Fitting an antibody to the surface of HypBA2

A protein surface that mixes charged, polar and aromatic groups poses a chemical problem: a binder must replace the water it displaces with suitable partners, and must do so without crowding them. The target here was a segment of beta-L-arabinobiosidase (HypBA2) from Bifidobacterium longum subsp. longum, and the binder was an antibody Fv. All structures and binding outcomes were computer predictions, and none was measured.

Target sequence: TNVDSASKSTTNVAKDADVTGTTYAEKDTNYPAKNAVDGKTVMESFWGTKGSENKTDTLNIKFKDGKQKIDDIRLYFYQSSSSQTISGYAEPANYKLEYQKDDGTWAPIADQVRTPNYAGANYNRIQFTPVETTTIRVTFTPQAGMAVGVKEIEAYNT

Starting antibody: VH: QVQLVQSGAEVKKPGASVKVSCKAFGYTFTGHWLHWVRQAPGQGLEWVGWINPNSGDTNYAQKFQGRVTMTRDTSISTAYMELSRLRSDDTAVYYCARVRWGYDAFDIWGQGTMVTVSS VL: DIQMTQSPSSVSASVGDRVTIACRASQSISSYLNWYQQRPGKAPQLLIYAASSLQSGVPSRFSGSGSGTDFTLTINSLQPEDFATYYCQQSYYTPWTFGGGTKLEIK

Here is the predicted structure of the unmutated complex.
Amino acid sequence: TNVDSASKSTTNVAKDADVTGTTYAEKDTNYPAKNAVDGKTVMESFWGTKGSENKTDTLNIKFKDGKQKIDDIRLYFYQSSSSQTISGYAEPANYKLEYQKDDGTWAPIADQVRTPNYAGANYNRIQFTPVETTTIRVTFTPQAGMAVGVKEIEAYNT
Amino acid sequence: QVQLVQSGAEVKKPGASVKVSCKAFGYTFTGHWLHWVRQAPGQGLEWVGWINPNSGDTNYAQKFQGRVTMTRDTSISTAYMELSRLRSDDTAVYYCARVRWGYDAFDIWGQGTMVTVSS
Amino acid sequence: DIQMTQSPSSVSASVGDRVTIACRASQSISSYLNWYQQRPGKAPQLLIYAASSLQSGVPSRFSGSGSGTDFTLTINSLQPEDFATYYCQQSYYTPWTFGGGTKLEIK
């Protein structure tokens, strides 16, 4: 039983997810939403919101294999540096994690333990009471004067 | 044991300024945002703004833009709200409150600081 | 800004009664709706978060429901300590806004 729990997921179920429904995703950005689910955490493979006039932007992740049980989300942010040609990106001021219930309504993911507790510049791990869902979404509030870049979002059952 | 302790009551004249303090105990001060909320006598709750104690970033309700300044001193785990050009309708109890991330709710409130503005 | 309309503004009830308080948001706030209890002369205290989840230490006679724009706080079998003012509050985006409050008075 312990082995089953410890080995439940080596599979990132968000990889290659359907990102339809993401705000500021497709026609208005050089860094489309699919970059956040392509399995790459390297620089320049990110979903970028630079140019968005929205107060917040939402990344929508519909798992390709249907309903999944998850308890662990990992978020990787792009952060511009003085040595980069891609400017104006920093981790968000805030992010909200939600899952879609069976009746199609959305609920906040409960009992989150965030590491770090605020949005970290690169890697963020969010552990929570397991949910079973087909779809998650993350809503980002940018820091003043900055845009949000998401290199990757991963979801696991750990 | 987690608590927010605010400075004592203040009586001010119109046109003056007031600075209210909020000291955090029992948790990592920089790990949670603080919000300020006020309540005029016999009235409801009104959001003033927030501060991120880690970065110092702030956001103020439009009504208070230009009159409110929120700061913090991380070495003593204390946040401050300063309201300038006071008017009689600024008379209220001012609360600081901690945000619990994920649910985005005010899980810990300071005891409140009464600010009375009278001529 | 998201406006929160709370009703009724006051209610008079007896110990043992069931009371329901409504809160409506001017646009969808998903389930980012919180309820606070405020006793006279005291700071507000968190009662319910995420529309329906009870804060630690809150009695089970309190319950919350709703999503989107319409939310309800229900208190079953009122106790003497429940006579207070109740506020709903959205935390979906800034400015975070409160309902006008519902004062619950003993009959």

Numbering runs sequentially along each chain, and residues without a heavy-chain or light-chain label belong to the target. Each mutant was compared with the parent, the best design up to that point. The starting antibody had no reliably modelled position on the target.

Heavy-chain W33Y+V99E, in CDR-H1 and CDR-H3, left predicted affinity as poor as before. A smaller ring and an added acid produced no dependable complex whose contacts could be read, and the starting antibody remained the parent.

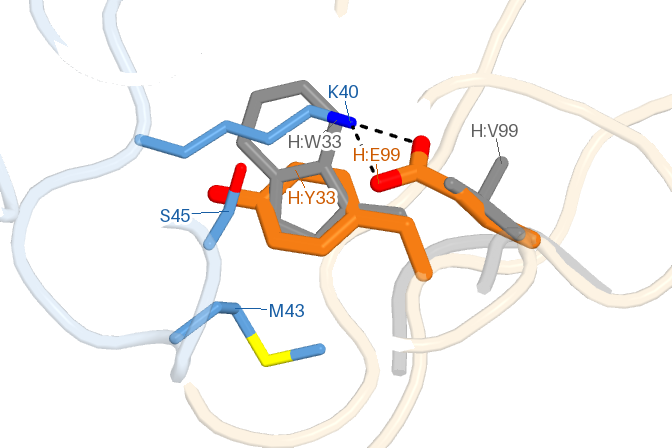
Heavy-chain W33Y+V99E near K40, M43 and S45, with the parent overlaid on the new pose, old side chains in gray, new ones in orange and target residues in blue. In every panel, a dashed line is a polar contact in that particular model; the text counts only contacts that most of the models share.

Heavy-chain W33D raised predicted affinity greatly. The antibody now took a defined position, with the aspartate lying against Y118 and hydrogen bonding to it. This single mutation accounted for the gain, although the cause could have been either the new polar contact or the removal of the bulky indole. The mutant became the parent.

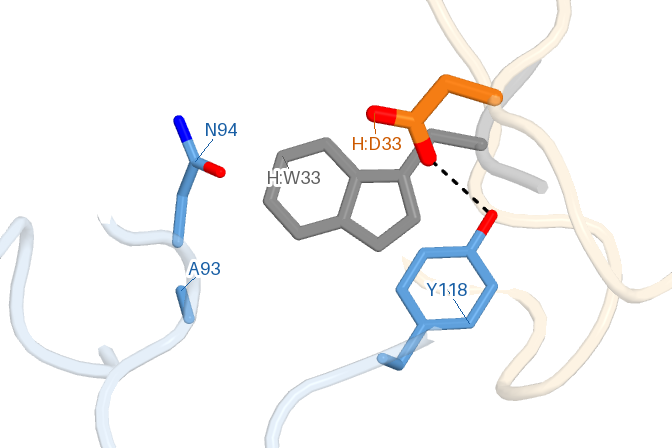
Heavy-chain W33D with A93, N94 and Y118.

With heavy-chain D33Y+A105S, predicted affinity fell sharply. The aspartate's bond to Y118 was gone, and the antibody could no longer be placed reliably. Heavy-chain A105 in CDR-H3 had made no lasting contact, so the large ring in CDR-H1 was the likelier cause. The parent was kept.

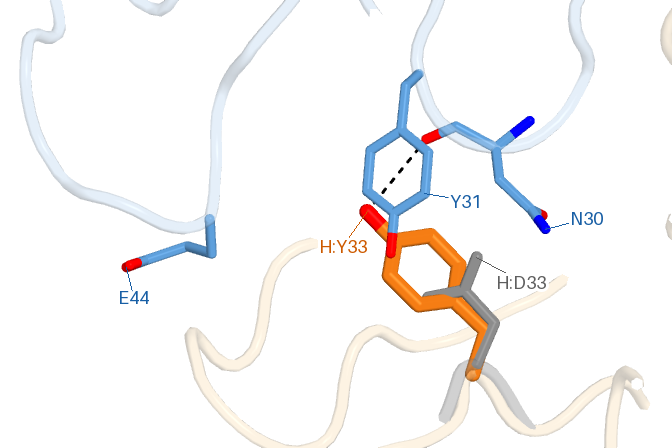
Heavy-chain D33Y near N30, Y31 and E44, with the parent overlaid on the new pose.

Heavy-chain D33Y+V99L lowered predicted affinity steeply and was discarded. Heavy-chain V99 had not engaged the target, and the defined complex was again lost. Two different companions giving the same result strengthened the case against the tyrosine without isolating it.

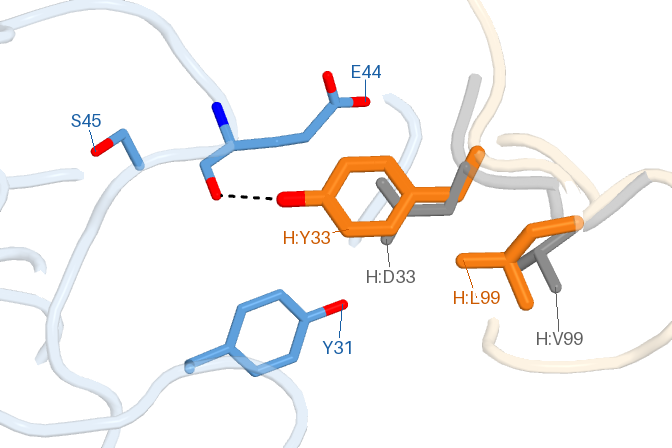
Heavy-chain D33Y+V99L near Y31, E44 and S45, with the parent overlaid on the new pose.

Heavy-chain D33G was combined with light-chain Q27E+S53R+T94Y, and predicted affinity rose. Glycine gave up the aspartate's packing but hydrogen bonded to Y118 through its backbone, so the acid was evidently dispensable. Light-chain R53 in CDR-L2 now grazed A110, and light-chain Y94 in CDR-L3 grazed N94, where their predecessors had made no steady contact. Light-chain E27 in CDR-L1 stayed out of the interface. The credit could not be divided, and all four mutations were carried forward.

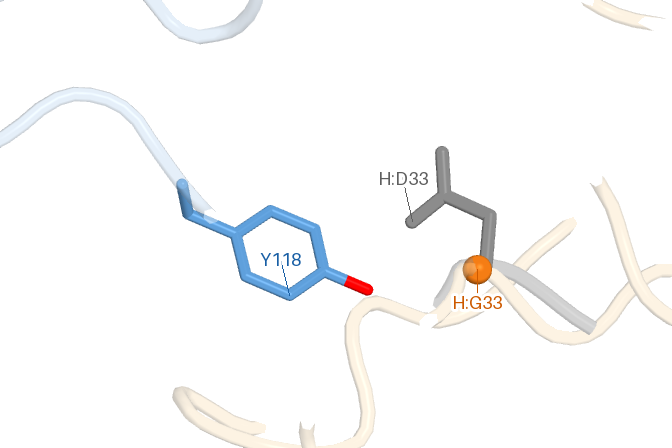
Heavy-chain D33G with Y118.

Heavy-chain G33A+N54Y with light-chain Y92W left predicted affinity about level. The alanine kept the backbone bond to Y118 and added packing, while the CDR-H2 tyrosine rested on Y118 as the asparagine had. In CDR-L3, the tryptophan extended a contact with K96 to include T139. These extra contacts brought no net benefit, and the parent stayed.

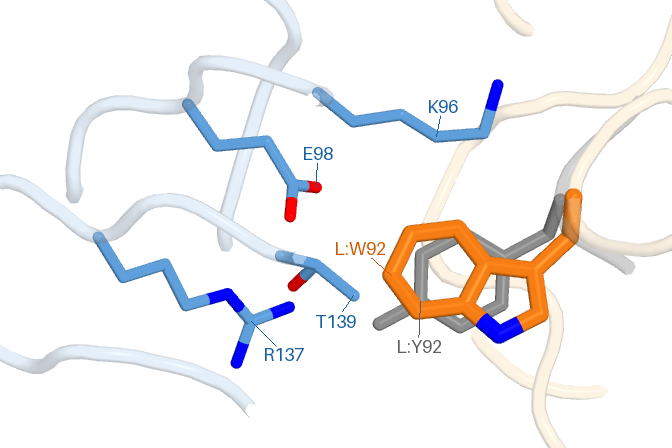
Light-chain Y92W with K96, E98, R137 and T139.

Heavy-chain G33V with light-chain S30F caused a large fall in predicted affinity. The antibody shifted to a different pose, with the valine against G145 and the phenylalanine against D28 and T29. In the parent, the glycine had bonded to Y118 and the CDR-L1 serine to E98. A branched side chain may have crowded the first site, and phenylalanine has no hydroxyl to offer the second. Neither mutation was kept.

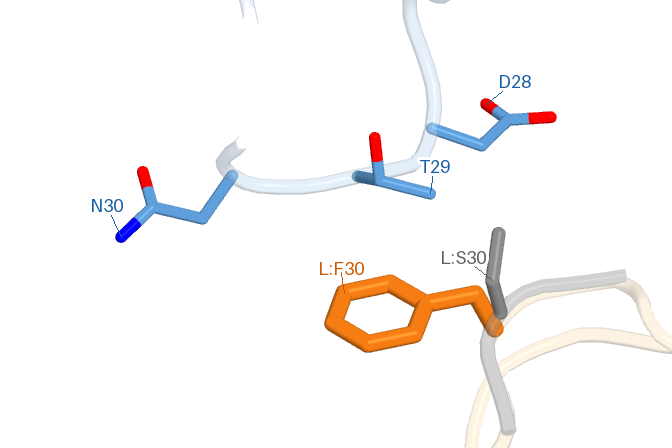
Light-chain S30F near D28, T29 and N30, with the parent overlaid on the new pose.

For heavy-chain G33A+D104E with light-chain Y92W, predicted affinity fell. The CDR-H3 glutamate preserved the aspartate's salt bridge to K96, the tryptophan met K96 and T139, and hydrogen bonds appeared elsewhere to Q112, N117 and R137. However, heavy-chain A33 and heavy-chain N54 no longer held Y118. The longer acid may have kept its salt bridge only by displacing neighbouring loops. The parent was retained.

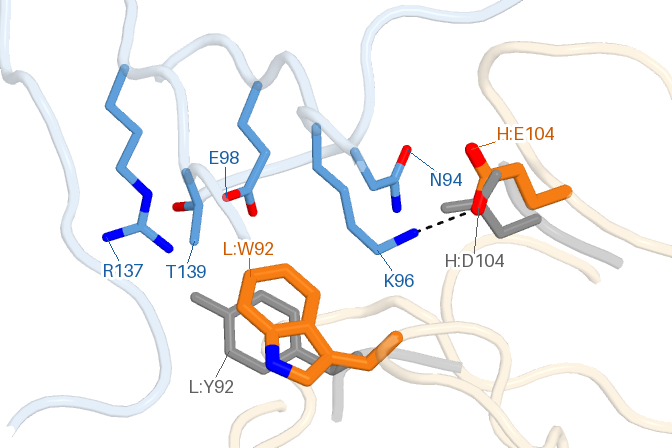
Light-chain Y92W and heavy-chain D104E with N94, K96, E98, R137 and T139.

Heavy-chain G33Y+V99L sent predicted affinity far down and was rejected. The parent's pose, with its backbone bond to Y118, gave way to no trustworthy arrangement. Every mutant with tyrosine at heavy-chain position 33 had behaved this way, though always alongside a second mutation.

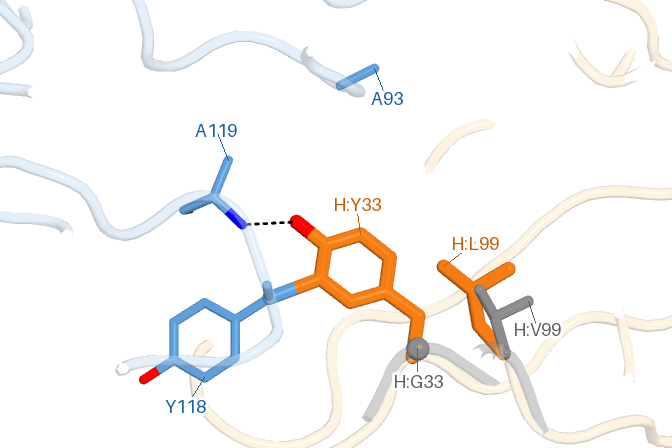
Heavy-chain G33Y+V99L near A93, Y118 and A119, with the parent overlaid on the new pose.

Heavy-chain G33A with light-chain Y92W gave a slight rise in predicted affinity. The alanine only brushed Y118, while the indole spread over K96, E98 and T139, where tyrosine had covered K96 alone. A broad ring can lie along the carbon stems of charged side chains, which may explain the gain. The pair entered the parent. Its earlier appearances now suggested that heavy-chain N54Y had cost a little and heavy-chain D104E more.

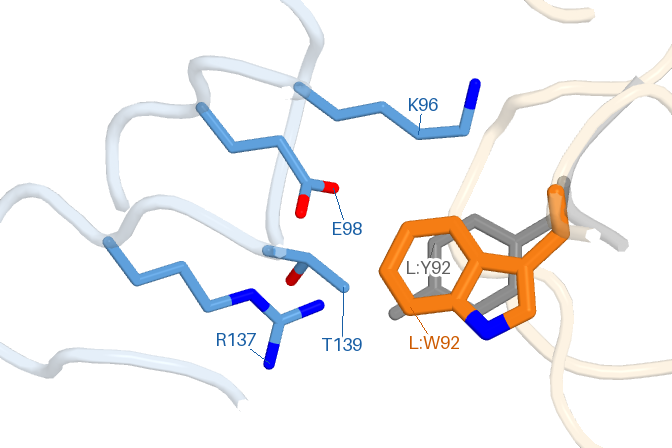
Light-chain Y92W with K96, E98, R137 and T139.

With heavy-chain R100Y+W101Y and light-chain Y93T, predicted affinity rose. In CDR-H3, heavy-chain Y100 lost the arginine's faint contact with D111, and heavy-chain Y101 lay against N117 and Y118 as tryptophan had. The CDR-L3 threonine merely skimmed T56, whereas tyrosine had leaned on K55 and T56. These contacts did not explain the improvement. All three mutations were carried forward.

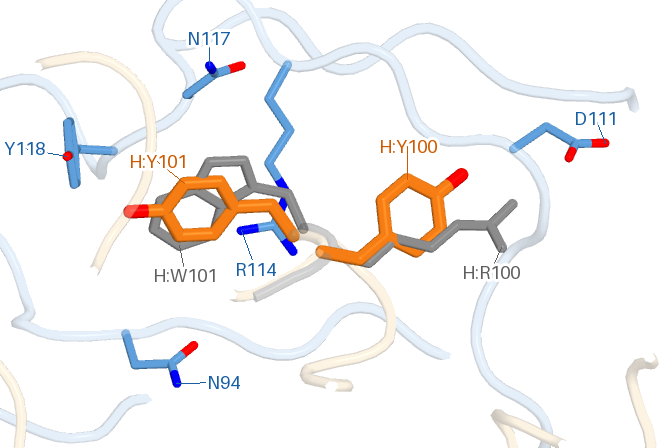
Heavy-chain R100Y+W101Y with N94, D111, R114, N117 and Y118.

Heavy-chain D57N+Y100R+Y101W made little difference to predicted affinity. The restored CDR-H3 residues resumed their old contacts, and the CDR-H2 asparagine turned a marginal contact with Q143 into a hydrogen bond. Heavy-chain P53 met Y118, but heavy-chain A33 lost a backbone bond that it made to Y118 in this parent, and heavy-chain Y103 left P108. Gains and losses may have cancelled, and the parent stood.

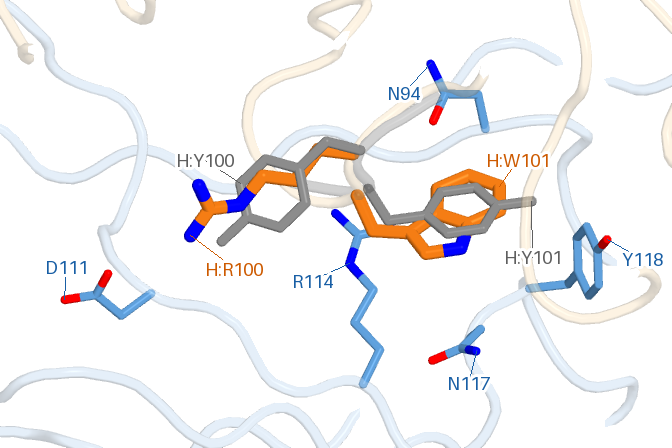
Heavy-chain Y100R+Y101W with N94, D111, R114, N117 and Y118.

Heavy-chain H32Y+G102A with light-chain T93Y lowered predicted affinity. The alanine settled against Q112 and the light-chain tyrosine against K55. Heavy-chain Y32, however, only grazed N117, and the backbone bonds from heavy-chain positions 30, 32 and 33 to Y118 disappeared. New bonds from heavy-chain N54 to Y118 and heavy-chain Y100 to Q112 accompanied this rearrangement. The contacts singled out no culprit, and the mutant was dropped.

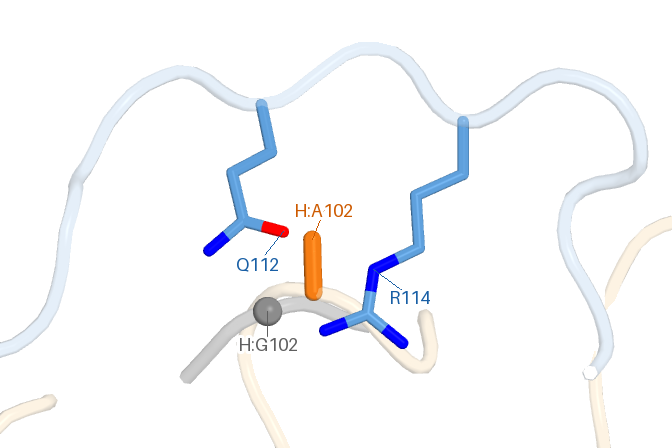
Heavy-chain G102A with Q112 and R114.

After heavy-chain Y100W+G102A, predicted affinity was essentially unchanged. Neither ring at heavy-chain position 100 made a steady contact, while alanine replaced glycine's light touches on P108, Q112 and R114 with packing against Q112. CDR-H1 lost backbone bonds to N117 and Y118, but heavy-chain H32, heavy-chain N54 and heavy-chain Y103 gained bonds to N117, Y118 and I109, respectively. The alanine thus seemed tolerable, although the parent was kept.

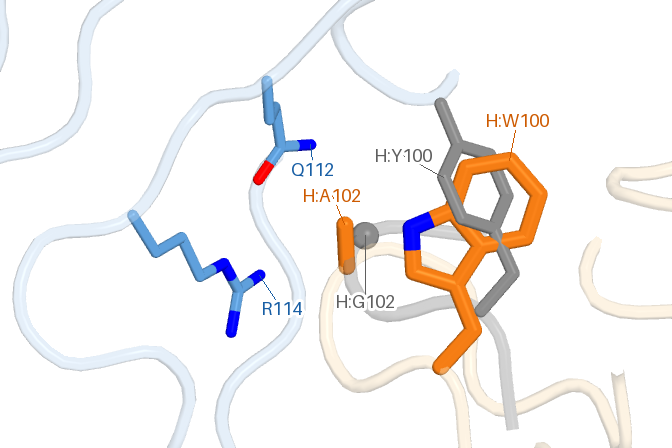
Heavy-chain Y100W+G102A with Q112 and R114.

Heavy-chain S55R+G102A with light-chain W96Y raised predicted affinity. Where the CDR-H2 serine had made no steady contact, arginine lay along E91, formed a salt bridge with it and hydrogen bonded to the backbone of A119. Its length and positive charge appeared to suit this acidic spot. The alanine again met Q112, and the CDR-L3 tyrosine newly brushed N94 and K96. Y118 exchanged its bonds to the CDR-H1 backbone for one to heavy-chain N54, while CDR-H3 gained bonds to the backbones of I109 and Q112. No mutation could be credited alone, and all three passed into the parent.

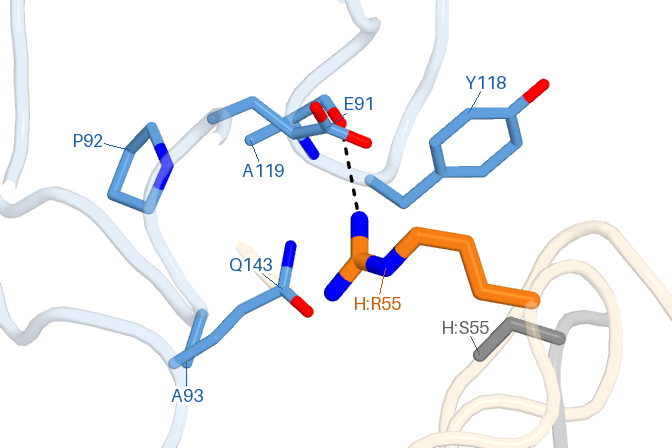
Heavy-chain S55R with E91, P92, A93, Y118, A119 and Q143.

Heavy-chain R55S+D57N+Y101W held predicted affinity roughly steady. Serine gave up the contacts with E91 and A119, asparagine bonded to Q143, and tryptophan kept the packing against N117 and Y118. Either the new bond compensated, or the salt bridge mattered less than its appearance suggested. The parent was unchanged.

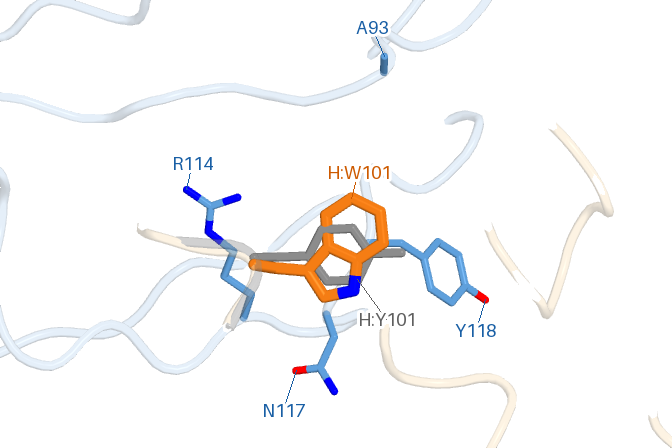
Heavy-chain Y101W with A93, R114, N117 and Y118.

With heavy-chain H32Y+A33F+Y101H, predicted affinity stayed about the same. The tyrosine pressed more closely on N117, phenylalanine reached Y118 where alanine no longer did, and histidine kept the contacts with both. Heavy-chain N54 lost its hold on Y118 as heavy-chain T30 and heavy-chain N52 gained one. A large ring could therefore fit at heavy-chain position 33 in this setting, so size alone could not explain the earlier results there. The mutant was not adopted.

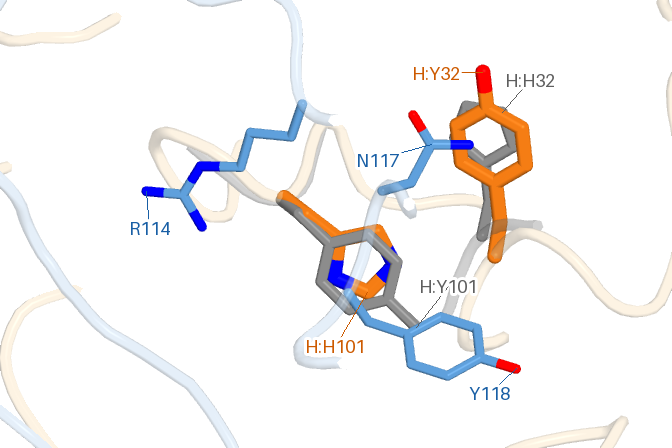
Heavy-chain H32Y+Y101H with R114, N117 and Y118.

The best design overall was thus the mutant that introduced heavy-chain S55R+G102A and light-chain W96Y. Relative to the start, it carried heavy-chain W33A+S55R+R100Y+W101Y+G102A and light-chain Q27E+S53R+Y92W+Y93T+T94Y+W96Y. Its predicted affinity was far higher, and its interface was modelled with confidence.

Final antibody: VH: QVQLVQSGAEVKKPGASVKVSCKAFGYTFTGHALHWVRQAPGQGLEWVGWINPNRGDTNYAQKFQGRVTMTRDTSISTAYMELSRLRSDDTAVYYCARVYYAYDAFDIWGQGTMVTVSS VL: DIQMTQSPSSVSASVGDRVTIACRASESISSYLNWYQQRPGKAPQLLIYAASRLQSGVPSRFSGSGSGTDFTLTINSLQPEDFATYYCQQSWTYPYTFGGGTKLEIK

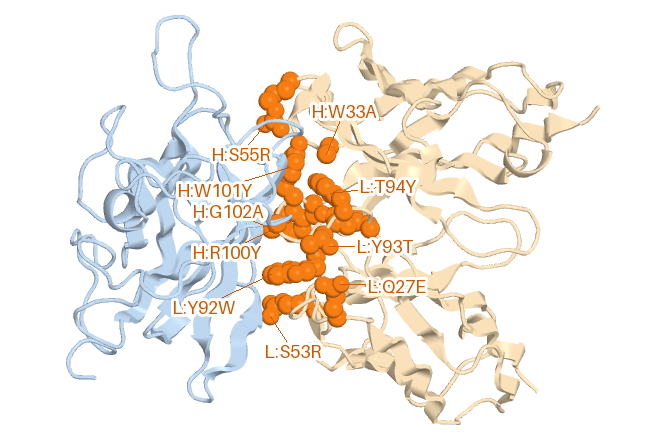
The whole final complex, with the target in pale blue, the antibody in pale orange and side chains that differ from the start as orange spheres.

The predictions favored a heavy chain that surrounded the N117 and Y118 loop, using the backbone of heavy-chain G31, the amide of heavy-chain N54 and a ring at heavy-chain position 101, where tyrosine, tryptophan and histidine all served. A small residue at heavy-chain position 33 was the most dependable choice. Nearby, heavy-chain Y100 and heavy-chain Y103 bonded to the target backbone between I109 and Q112, heavy-chain A102 rested on Q112, and heavy-chain W50 covered A93. Arginine at heavy-chain position 55 complemented E91 but appeared replaceable.

On the strands bearing K96 and E98, the predictions favored broad rings at light-chain positions 32 and 92, supported by hydrogen bonds from light-chain S30 to E98, the backbone of light-chain S91 to K96, and light-chain Y94 to N94. The choices to avoid, each seen only in combination, were tyrosine or valine at heavy-chain position 33, phenylalanine at light-chain position 30 and the longer acid at heavy-chain position 104. Added contacts did not by themselves ensure higher predicted affinity, so each was best judged together with what it displaced.